The target is Peptidase M15A; the sequence shown may be only one domain of it.

Target sequence: MSKWDSDTKLSQNFKLKEFEKSFVAKRKNIDNCVHDKETFKNLERLCKNIVQPIRNHFKIPFSPNSAYRSITLNRYIGSSDTSQHVLGQAVDLEIPRVSNQDLFDYVKNELNFDQVILEYYDGVNPNSGWVHISYVSDKDNRNRAMTFDGTHYRIVED
Starting binder, a 65-residue minibinder: MSEKDARKELVELFLETIGALRRRGASESEIRRTIKKVRRLMSESKDNGSLSKLQAGIRYLRQLR

In silico complex, binder last:
């Protein structure tokens, strides 16, 4: 049971439930609601510092592909226990009519972020995969930009 | 089902399927083929706007499970 109302806002255009939504969780009857204050605060910071600025810049409505994953959901999917999705610090995004490359470049060049990753990038198509973005805090963000092709991570320099 | 919802489902099912393949000891070549196919379908659907391609990807992944 979530401690927060389903319509709780994280920012002007985004509600908590959009960050909790998971088709896998629903299908497998896994609880993917946020239950602790620290995770909620992480999602709020992520939304206010990353997701809302992206929405303001591109001016196109969207919702995250994936964001918060409870430890149960995360393990079921086969992801590491150390995933920032478990902490409410990460979001996977795609925006209609905006290439993943353009979204990645905007975040990399204009925002303060922990990691931005072109996930499952084929090295050619600017629309391959999706964009993973994390936020920790103004002080602790690494501002690390990478691509991941399904096997190897590669750092993207300025 | 909207294209937006189909895309979300495809991404999650993709991650779930890769995890399942690894747990059952699937070969690296099978995992790479799965990645290549789904990545291509996602790119093509965004370029051409086709719900049917996303649904084909979902069907493909369900058959691997």
């Amino acid at each position: 049971m979530s401690k927060w109302d389903s319509d709780t806002k994280l920012s002007q255009n985004f509600k908590l439930k959009e960050f909790e939504k998971s088709f896998v969780a629903k299908r497998k009857n896994i609880d993917n609601c946020v239950h602790d204050k620290e995770t909620f605060k992480n999602l709020e910071r992520l939304c206010k510092n990353i997701v809302q600025p992206i929405r303001n810049h591109f001016k196109i409505p969207f919702s995250p592909n994936s964001a918060y994953r409870s430890i149960t959901l995360n393990r079921y999917i086969g992801s590491s226990d150390t995933s920032q999705h478990v902490l409410g610090q990460a979001v996977d995004l795609e925006i209609p009519r905006v290439s993943n490359q353009d979204l990645f470049d905007y975040v990399k060049n204009e925002l303060n972020f922990d990691q931005v990753i072109l996930e499952y990038y084929d090295g050619v198509n600017p629309n391959s995969g999706w964009v993973h973005i994390s936020y920790v805090s103004d002080k602790d963000n690494r501002n690390r930009a990478m691509t991941f092709d399904g096997t190897h991570y590669r750092i993207v320099e300025d | 089902m909207s294209e937006k919802d189909a895309r979300k489902e495809l991404v999650e099912l993709f991650l779930e399927t890769i995890g399942a393949l690894r747990r059952r000891g699937a070969s690296e070549s099978e995992i790479r083929r799965t990645i290549k196919k789904v990545r291509r379908l996602m790119s093509e659907s965004k370029d051409n706007g086709s719900l049917s391609k996303l649904q084909a990807g979902i069907r493909y992944l369900r058959q691997l499970r």

Every complex described here is a computed model, and every verdict on binding was inferred from such models; nothing was measured at the bench.

The first round took the starting sequence as the working design and combined two mutations, R23M and R39K. Bearing these substitutions, the binder was predicted to bind the target less strongly, so neither was kept. In the working design, Arg23 on the binder's first helix used its side chain to hydrogen-bond to the backbone of the target's Tyr76. Met23 made no lasting contact with the target. At position 39 on the second helix, Lys39 stayed against the target's Tyr120 and Asp122 and still hydrogen-bonded to target backbone, at Tyr121 and Asp149, but it lost Ser128. Methionine's side chain cannot replace arginine's hydrogen bond, which may account for part of the decline, though the two mutations were never separated.

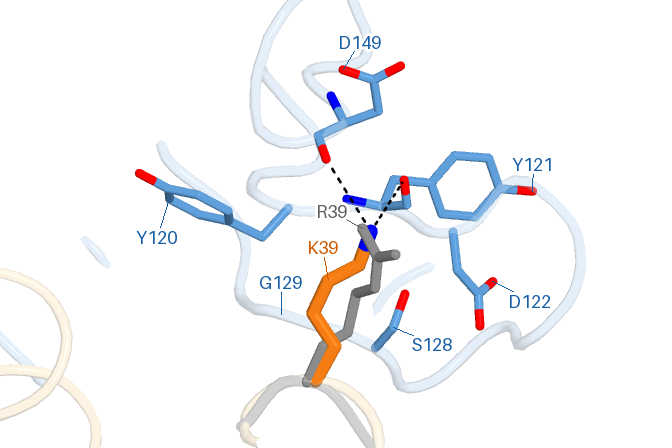
R39K with the old side chain in gray, the new one in orange and target residues in blue, including Tyr120, Asp122, Ser128 and Asp149. Here and below, any dashes link polar atoms that lie close in one sampled model; some don't hold up in repeat predictions, and the text doesn't count them.

In the next round, two changes were made to the binder: K8M on helix 1 and K46D in a loop. The predicted outcome for binding was a decline, and the working design stayed as it was. Lys8 had rested on the target's Phe23 and Asn65 and hydrogen-bonded to the backbone of Pro64. Met8 kept the packing but not the hydrogen bond. Lys46 had reached the backbone of the target's Val98, the side chain of Asn100, and Asn127; Asp46 held none of these. Aspartate is shorter than lysine and carries the opposite charge, a likely reason for the empty loop contact. How much each mutation cost is unknown.

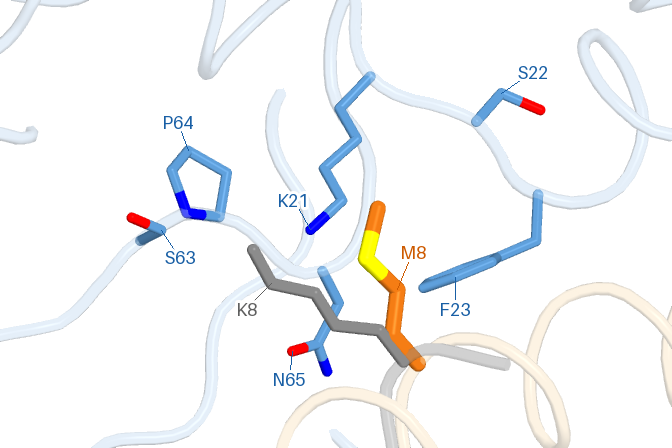
K8M beside the target's Lys21, Phe23, Pro64 and Asn65.

The third round tried a single mutation, L13V. With it made, the binder was expected to bind the target far better, and Val13 was carried forward. Position 13 lies on helix 1 at the edge of the interface. Leu13 only grazed the target's Arg27, and Val13 grazed Val24 as well. Larger shifts appeared elsewhere: the binder's Met42 came to rest on Trp130, and Asp47 now packed against Arg97 and hydrogen-bonded to its backbone. Against that, Lys46 lost its hydrogen bond to Asn100 and Asp47 its bond to Asn127. Such a small trim may have let the binder settle slightly differently, but the local contacts do not explain so large a gain.

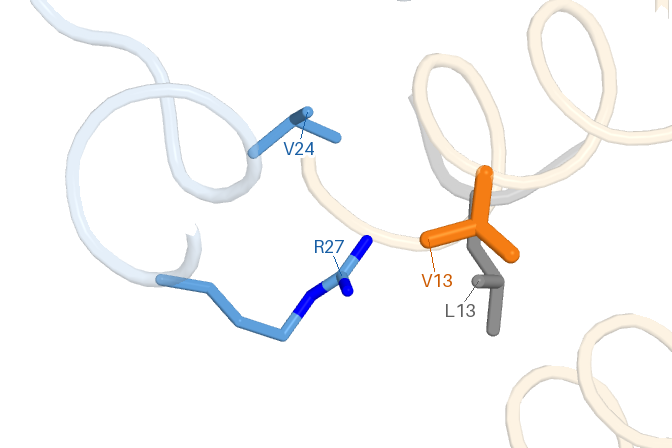
L13V near the target's Val24 and Arg27.

Two mutations followed, K4E near the start of helix 1 and S43A on helix 2. In this binder, the pair was predicted to boost binding, and both joined the working design. Lys4 had skimmed the target's Pro61 and Pro96, while Glu4 skimmed Phe62 and Ser63. Ser43 gave up a hydrogen bond to Asn125 when it became alanine, leaving only light contact with Asn125, Asn127 and Ser128. Meanwhile the binder's Lys8 gained a hydrogen bond to the backbone of Ser63. That new bond may have helped, but the contacts do not show which mutation deserves the credit.

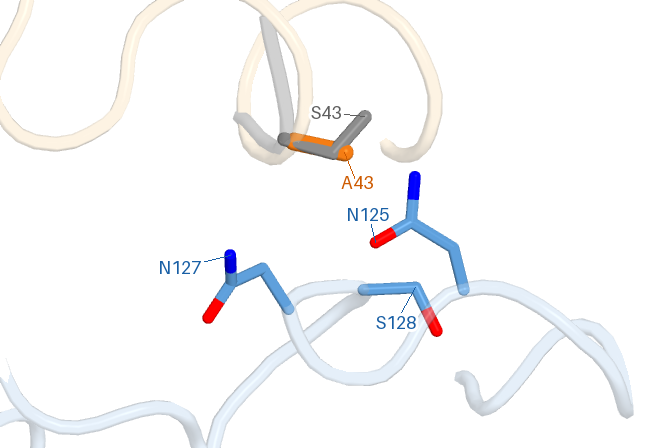
S43A beside the target's Asn125, Asn127 and Ser128.

Next came E12L and R22K on helix 1, with A43G on helix 2. With all three introduced, the computed affinity of the binder for the target fell steeply, and they were dropped. Glu12 had hydrogen-bonded to the target's Ser22 and to the backbone of Phe23, while also packing on Ser22 and Val24. Leu12 kept only Val24. Arg22 lost a faint touch on Gly150 when it became lysine, and Gly43 sat much as Ala43 had. The binder's Lys8 also let go of Phe23 and the Ser63 backbone. Leucine has no polar group to replace glutamate's hydrogen bonds, which probably hurt, although three changes were in play.

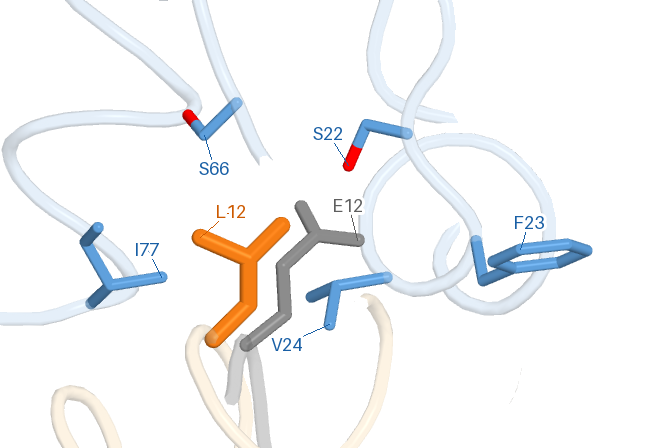
E12L among the target's Ser22, Phe23, Val24, Ser66 and Ile77.

The following round paired L10A on helix 1 with E44I on helix 2. On the binder, these two left predicted binding far down against the working design, so they went no further. Neither Leu10 nor Glu44 had a steady contact with the target to begin with, yet with both replaced the model could no longer place the binder with confidence. Since no interface contact was directly at stake, the contacts cannot explain the result. One possibility is that the large, greasy Leu10 helps hold the binder's own helices together, and that alanine is too small to do so.

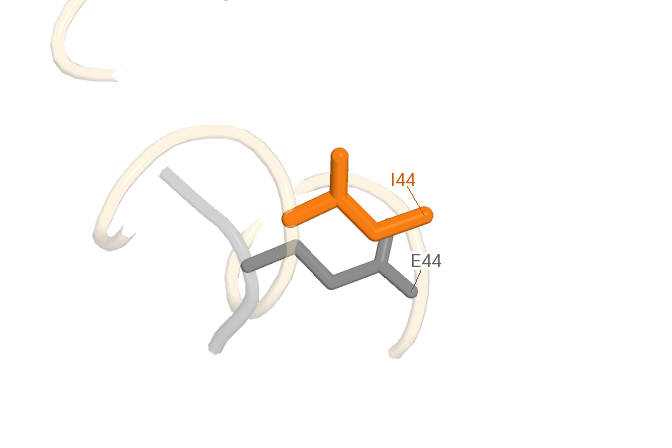
E44I laid onto the earlier design's pose, with no target residue close enough to be drawn.

D5V on helix 1 and R62V on helix 3 were tried together next. Bearing these substitutions, the binder was predicted to bind the target with about the same strength, and the working design was left alone. Asp5 had formed a salt bridge with the target's Lys21 and packed on Phe23. Val5 gave up the salt bridge but kept Phe23. Arg62 had sat near the target's Arg27, which carries the same charge, and Val62 made no steady contact. A lost attraction and a relieved repulsion may have roughly balanced.

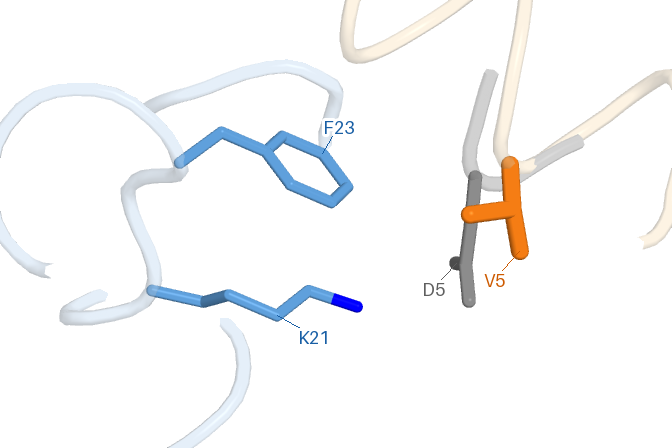
D5V beside the target's Lys21 and Phe23.

Another round changed two binder positions at once: K8S and R39N. The predicted outcome for binding was essentially no change, and neither was adopted. Lys8 had spread over the target's Phe23, Ser63, Pro64 and Asn65, with a hydrogen bond to the Ser63 backbone. The much shorter Ser8 kept to Asn65, packing on it and hydrogen-bonding to its backbone. Asn39 still packed on Tyr120 and bonded to its backbone, but lost Arg39's contacts with Asp122, Ser128 and Asp149. The binder's Glu4 picked up Ser63 in turn. Both replacements are small but polar, and each kept a hydrogen bond, which may be why the loss of reach cost so little.

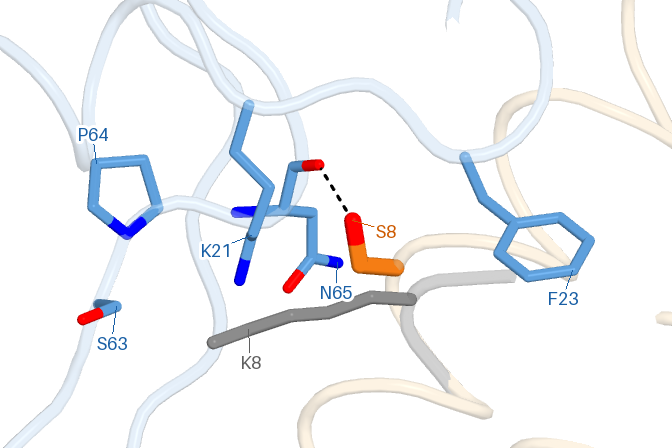
K8S near the target's Phe23, Ser63, Pro64 and Asn65.

Position 5 came up again, this time as D5P, alongside R62M. If these were made, the binder was expected to bind the target far worse, and they were set aside. Pro5 lost the salt bridge to the target's Lys21 and only brushed Phe23, while Met62 lightly touched Arg27. Farther off, the binder's Asp47 lost its packing on Pro96 and its hydrogen bond to the Arg97 backbone. The D5V round had also given up the salt bridge without a predicted penalty, so that loss alone is a poor explanation. Proline's rigid ring, which fits badly within most helices, is a likelier suspect, though Met62 cannot be ruled out.

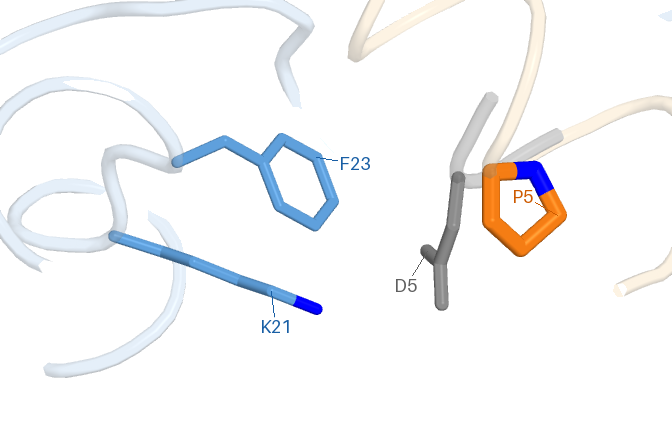
D5P beside the target's Lys21 and Phe23.

A lone mutation on helix 1 followed, E9M. In this binder, it was predicted to leave binding about the same, so Glu9 remained. Both Glu9 and Met9 packed on the target's Phe23. Elsewhere, the binder's Arg39 lost Ser128 and Asp47 lost Pro96. Both side chains are long enough to lie along the phenylalanine, and the negative charge appears to add little here.

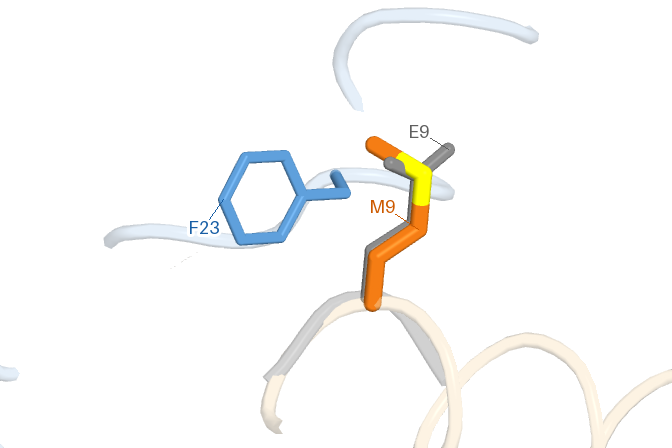
E9M against the target's Phe23.

Then G19A on helix 1, V38A on helix 2 and R65Q near the end of the chain were introduced as a set. With them in place, the predicted affinity of the binder for the target rose, and all three entered the working design. Gly19 had only grazed the target's Ile77 and Gly78, whereas Ala19 packed properly on Ile77. Position 38 had no steady contact with the target before or after. Arg65 had sat near the like-charged Arg27, and Gln65 moved out of contact. The binder's Arg23 also gained packing on Tyr76, while Arg39 lost Ser128 and Met42 lost Trp130. Alanine's added greasy surface and the removal of a like charge could both have helped; the round does not separate them.

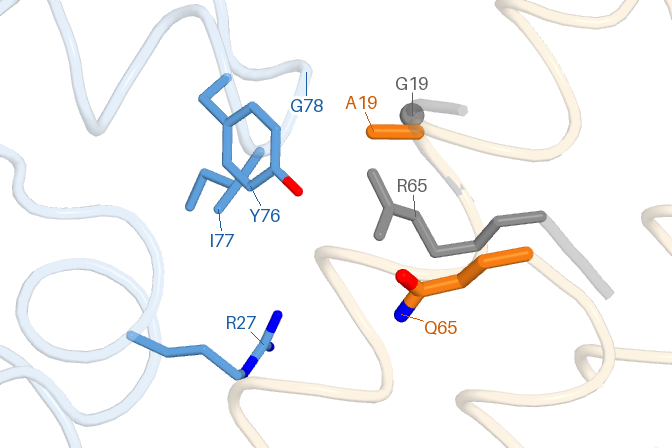
G19A and R65Q near the target's Arg27, Tyr76, Ile77 and Gly78.

Three more mutations were tested together: M1R, R7K and Q63S. On the binder, they left predicted binding about level with the working design, and none was taken up. Met1 had packed on the target's Phe23, a contact Arg1 did not keep. Lys7 preserved the salt bridge that Arg7 made with Glu94, as expected from two side chains of the same charge. Position 63 had no steady target contact with either residue. The binder's Glu12 lost its hydrogen bond to the Val24 backbone, apparently without much consequence.

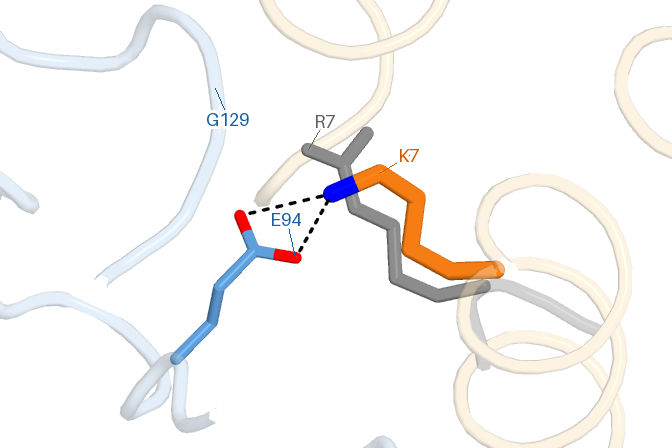
R7K beside the target's Glu94 and Gly129.

The next set was V11N and E12R on helix 1, with I35K on helix 2. Bearing these substitutions, the binder was predicted to bind the target far less strongly, so the working design stood. Val11 had packed on the target's Trp130, and Ile35 on Tyr120 and Gly150. Glu12 had packed on Ser22 and Val24, hydrogen-bonding to Ser22 and to the backbones of Phe23 and Val24. With all three changed, the model gave no trustworthy placement, so their new contacts cannot be read. Putting polar or charged groups where greasy ones had met aromatic residues is a plausible cause.

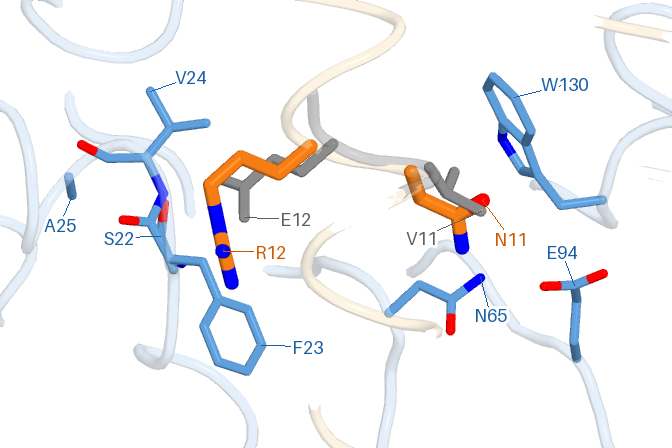
V11N and E12R laid onto the earlier design's pose, near the target's Ser22, Phe23, Val24 and Trp130.

A single change was then made in the loop after helix 2: D47P. The predicted outcome for binding was a decline, and Asp47 was retained. It had packed on the target's Pro96 and Arg97, with its side chain hydrogen-bonded to the Arg97 backbone. Pro47 did no more than brush Asn127, and the binder's Arg23 lost its packing on Tyr76. Proline's side chain cannot form a hydrogen bond like aspartate's, which fits the weaker prediction.

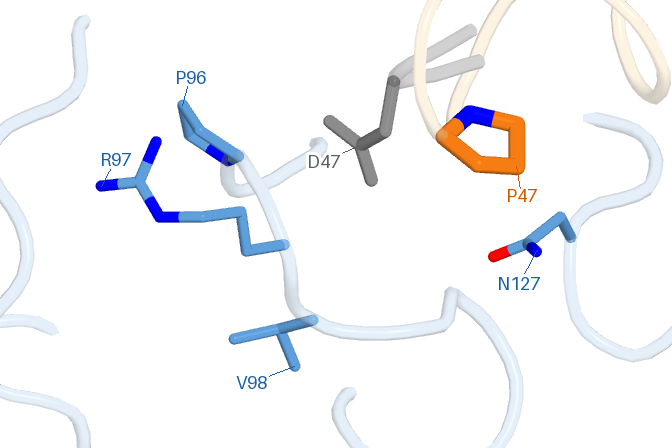
D47P near the target's Pro96, Arg97, Val98 and Asn127.

R7I, K8R and E16G, all on helix 1, were combined next. If all three were made, the binder was expected to bind the target far worse, and they were rejected. Arg7 had paired with the target's Glu94. Lys8 had covered Phe23, Ser63, Pro64 and Asn65. Glu16 had formed a salt bridge with Arg27, a hydrogen bond to Tyr76, and packing on Val24 and Tyr76. The mutant had no dependable pose. Isoleucine and glycine cannot form salt bridges, so the loss of two charged pairings is a reasonable explanation, but the share of each mutation is unknown.

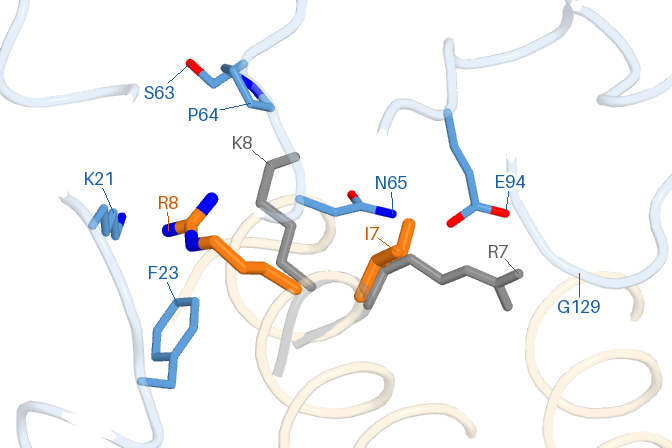
R7I and K8R laid onto the earlier design's pose, near the target's Phe23, Pro64, Asn65 and Glu94.

The following pair was E16K on helix 1 and R39I on helix 2. In this binder, they were predicted to reduce binding sharply, and neither was kept. Glu16 had the same contacts with the target's Val24, Arg27 and Tyr76 as before. Arg39 had packed on Tyr120 and Asp122 and hydrogen-bonded to the backbones of Tyr121 and Asp149. Again the model could not settle on a placement. Lys16 would bring a positive charge toward the target's positive Arg27, a probable source of trouble, while Ile39 could not supply arginine's hydrogen bonds.

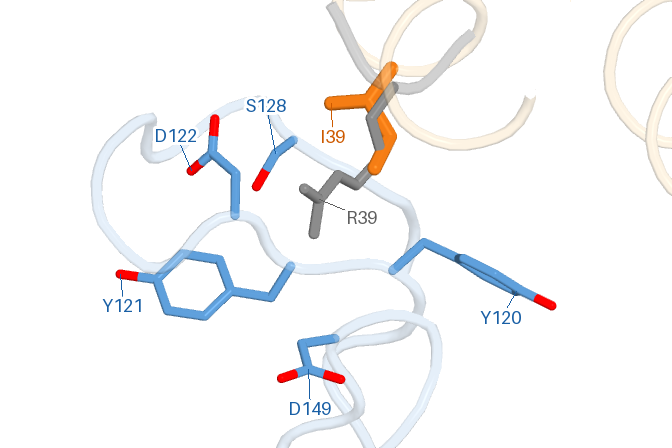
R39I laid onto the earlier design's pose, near the target's Tyr120, Asp122, Ser128 and Asp149.

Then K8R and F14Y on helix 1 were joined with M42Q on helix 2. With these introduced, the computed affinity of the binder for the target dropped a long way, and the working design held its place. Arg8 stayed on the target's Phe23 and Asn65 but lost Ser63 and Pro64, and sat close to the like-charged Lys21. Tyr14 kept Phe14's packing on Tyr120 and Trp130. Gln42 even gained hydrogen bonds to Glu94 and the Gly129 backbone, where Met42 had only grazed Trp130. The binder's Arg23, Ala43 and Asp47 each lost a packing contact. With gains and losses so mixed, the contacts do not explain the size of the drop.

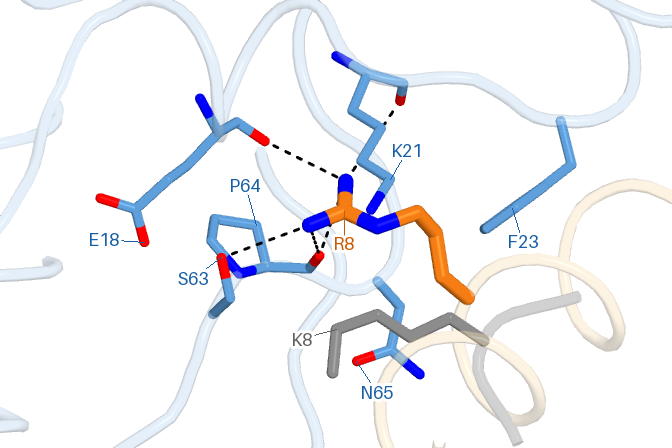
K8R in the set with F14Y and M42Q, near the target's Lys21, Phe23, Ser63, Pro64 and Asn65.

K8R returned in another combination, with R32M and A43M on helix 2. On the binder, the three put predicted binding below the working design, and they were discarded. This time Arg8 packed on the target's Ser63 and Asn65 and hydrogen-bonded to the Pro64 backbone, but lost Phe23. Residue 32 lightly touched Thr151 either way. Ala43 had packed on Ser128, and the bulkier Met43 shifted to Asn125. The binder's Arg23 lost Tyr76 and Asp47 lost Pro96. The larger side chain at position 43 may have disturbed a close fit, but this round cannot isolate it.

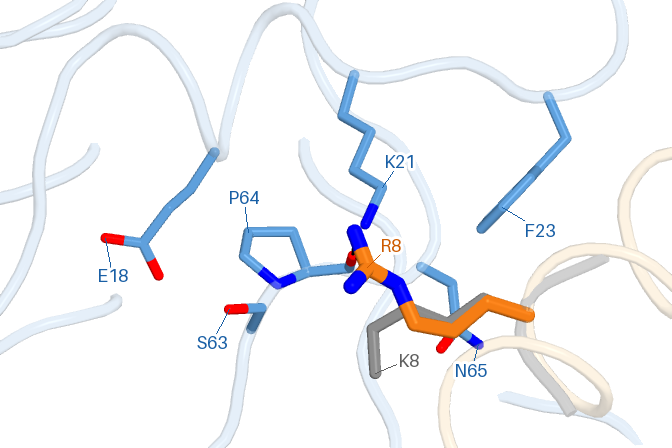
K8R in the set with R32M and A43M, near the target's Lys21, Phe23, Ser63, Pro64 and Asn65.

One more round changed position 12 alone: E12M. Bearing this substitution, the binder was predicted to bind the target less strongly, and Glu12 stayed. All of its contacts with the target's Ser22, Phe23 and Val24 disappeared, hydrogen bonds included, and Met12 packed on Ser66 instead. The binder's Lys8, Glu16 and Arg23 each lost some packing too, while Met42 regained Trp130. Methionine offers bulk but no hydrogen bonds like glutamate's, which likely explains the decline.

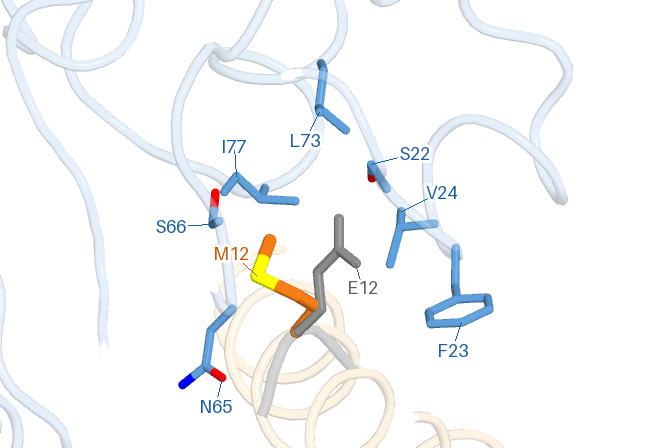
E12M near the target's Ser22, Phe23, Val24, Ser66 and Ile77.

The best design overall was therefore the one formed in the G19A, V38A and R65Q round. It differs from the start by K4E, L13V, G19A, V38A, S43A and R65Q, and is predicted to bind far better than the starting sequence.

Best design: MSEEDARKELVEVFLETIAALRRRGASESEIRRTIKKARRLMAESKDNGSLSKLQAGIRYLRQLQ

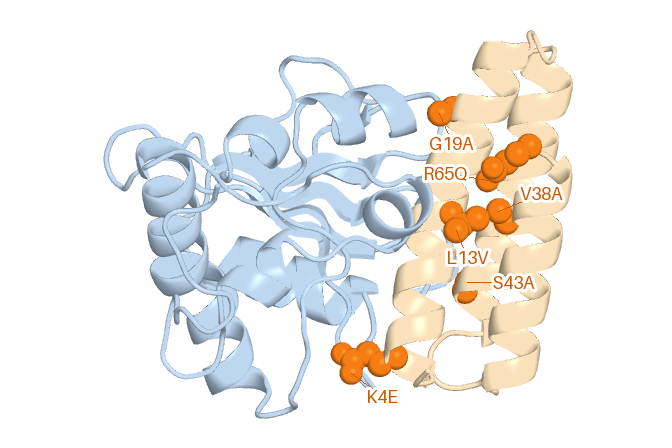
The whole final complex, with the target in pale blue, the binder in pale orange, and side chains that differ from the start as orange spheres.

For this target, the predictions favor a first helix that pairs polar anchors with a greasy face. Position 12 is the clearest anchor: it wants glutamate, which hydrogen-bonds around the target's Ser22 and Phe23. Methionine alone weakened the prediction, and leucine and arginine appeared only in sets that fared far worse. Glutamate also looks right at position 16, facing Arg27 and Tyr76, though its replacements were always tested with others. Position 7 seems to want a positive charge opposite Glu94, with lysine tolerated in place of arginine.

Positions 11, 14 and 35 place greasy or aromatic side chains against Trp130 and Tyr120. Asparagine at 11 and lysine at 35 shared one very poor round, so polar replacements there look risky. Small greasy residues suit the edges: valine at 13 stands on its own evidence, while alanine at 19 and 43 came in with helpful sets.

Among the hydrogen-bonding contacts, aspartate at 47 is worth keeping, since proline alone weakened the prediction. Arginine at 23 and lysine at 46 also look useful, on less certain evidence. Position 39 seems to want a polar side chain: asparagine was tolerated in a pair, while isoleucine was part of a far worse one. Position 8 suits lysine. Serine was tolerated in a pair, but every set containing arginine did worse.

Some places are forgiving. Position 9 accepted methionine alone, and position 5 accepted valine in a pair, although proline there accompanied a steep decline. What to avoid, then, is proline at 5 or 47, lost hydrogen bonds at 12, and extra positive charge facing Arg27. Residues without target contacts deserve care too, because changing positions 10 and 44 together cost the model its confident pose.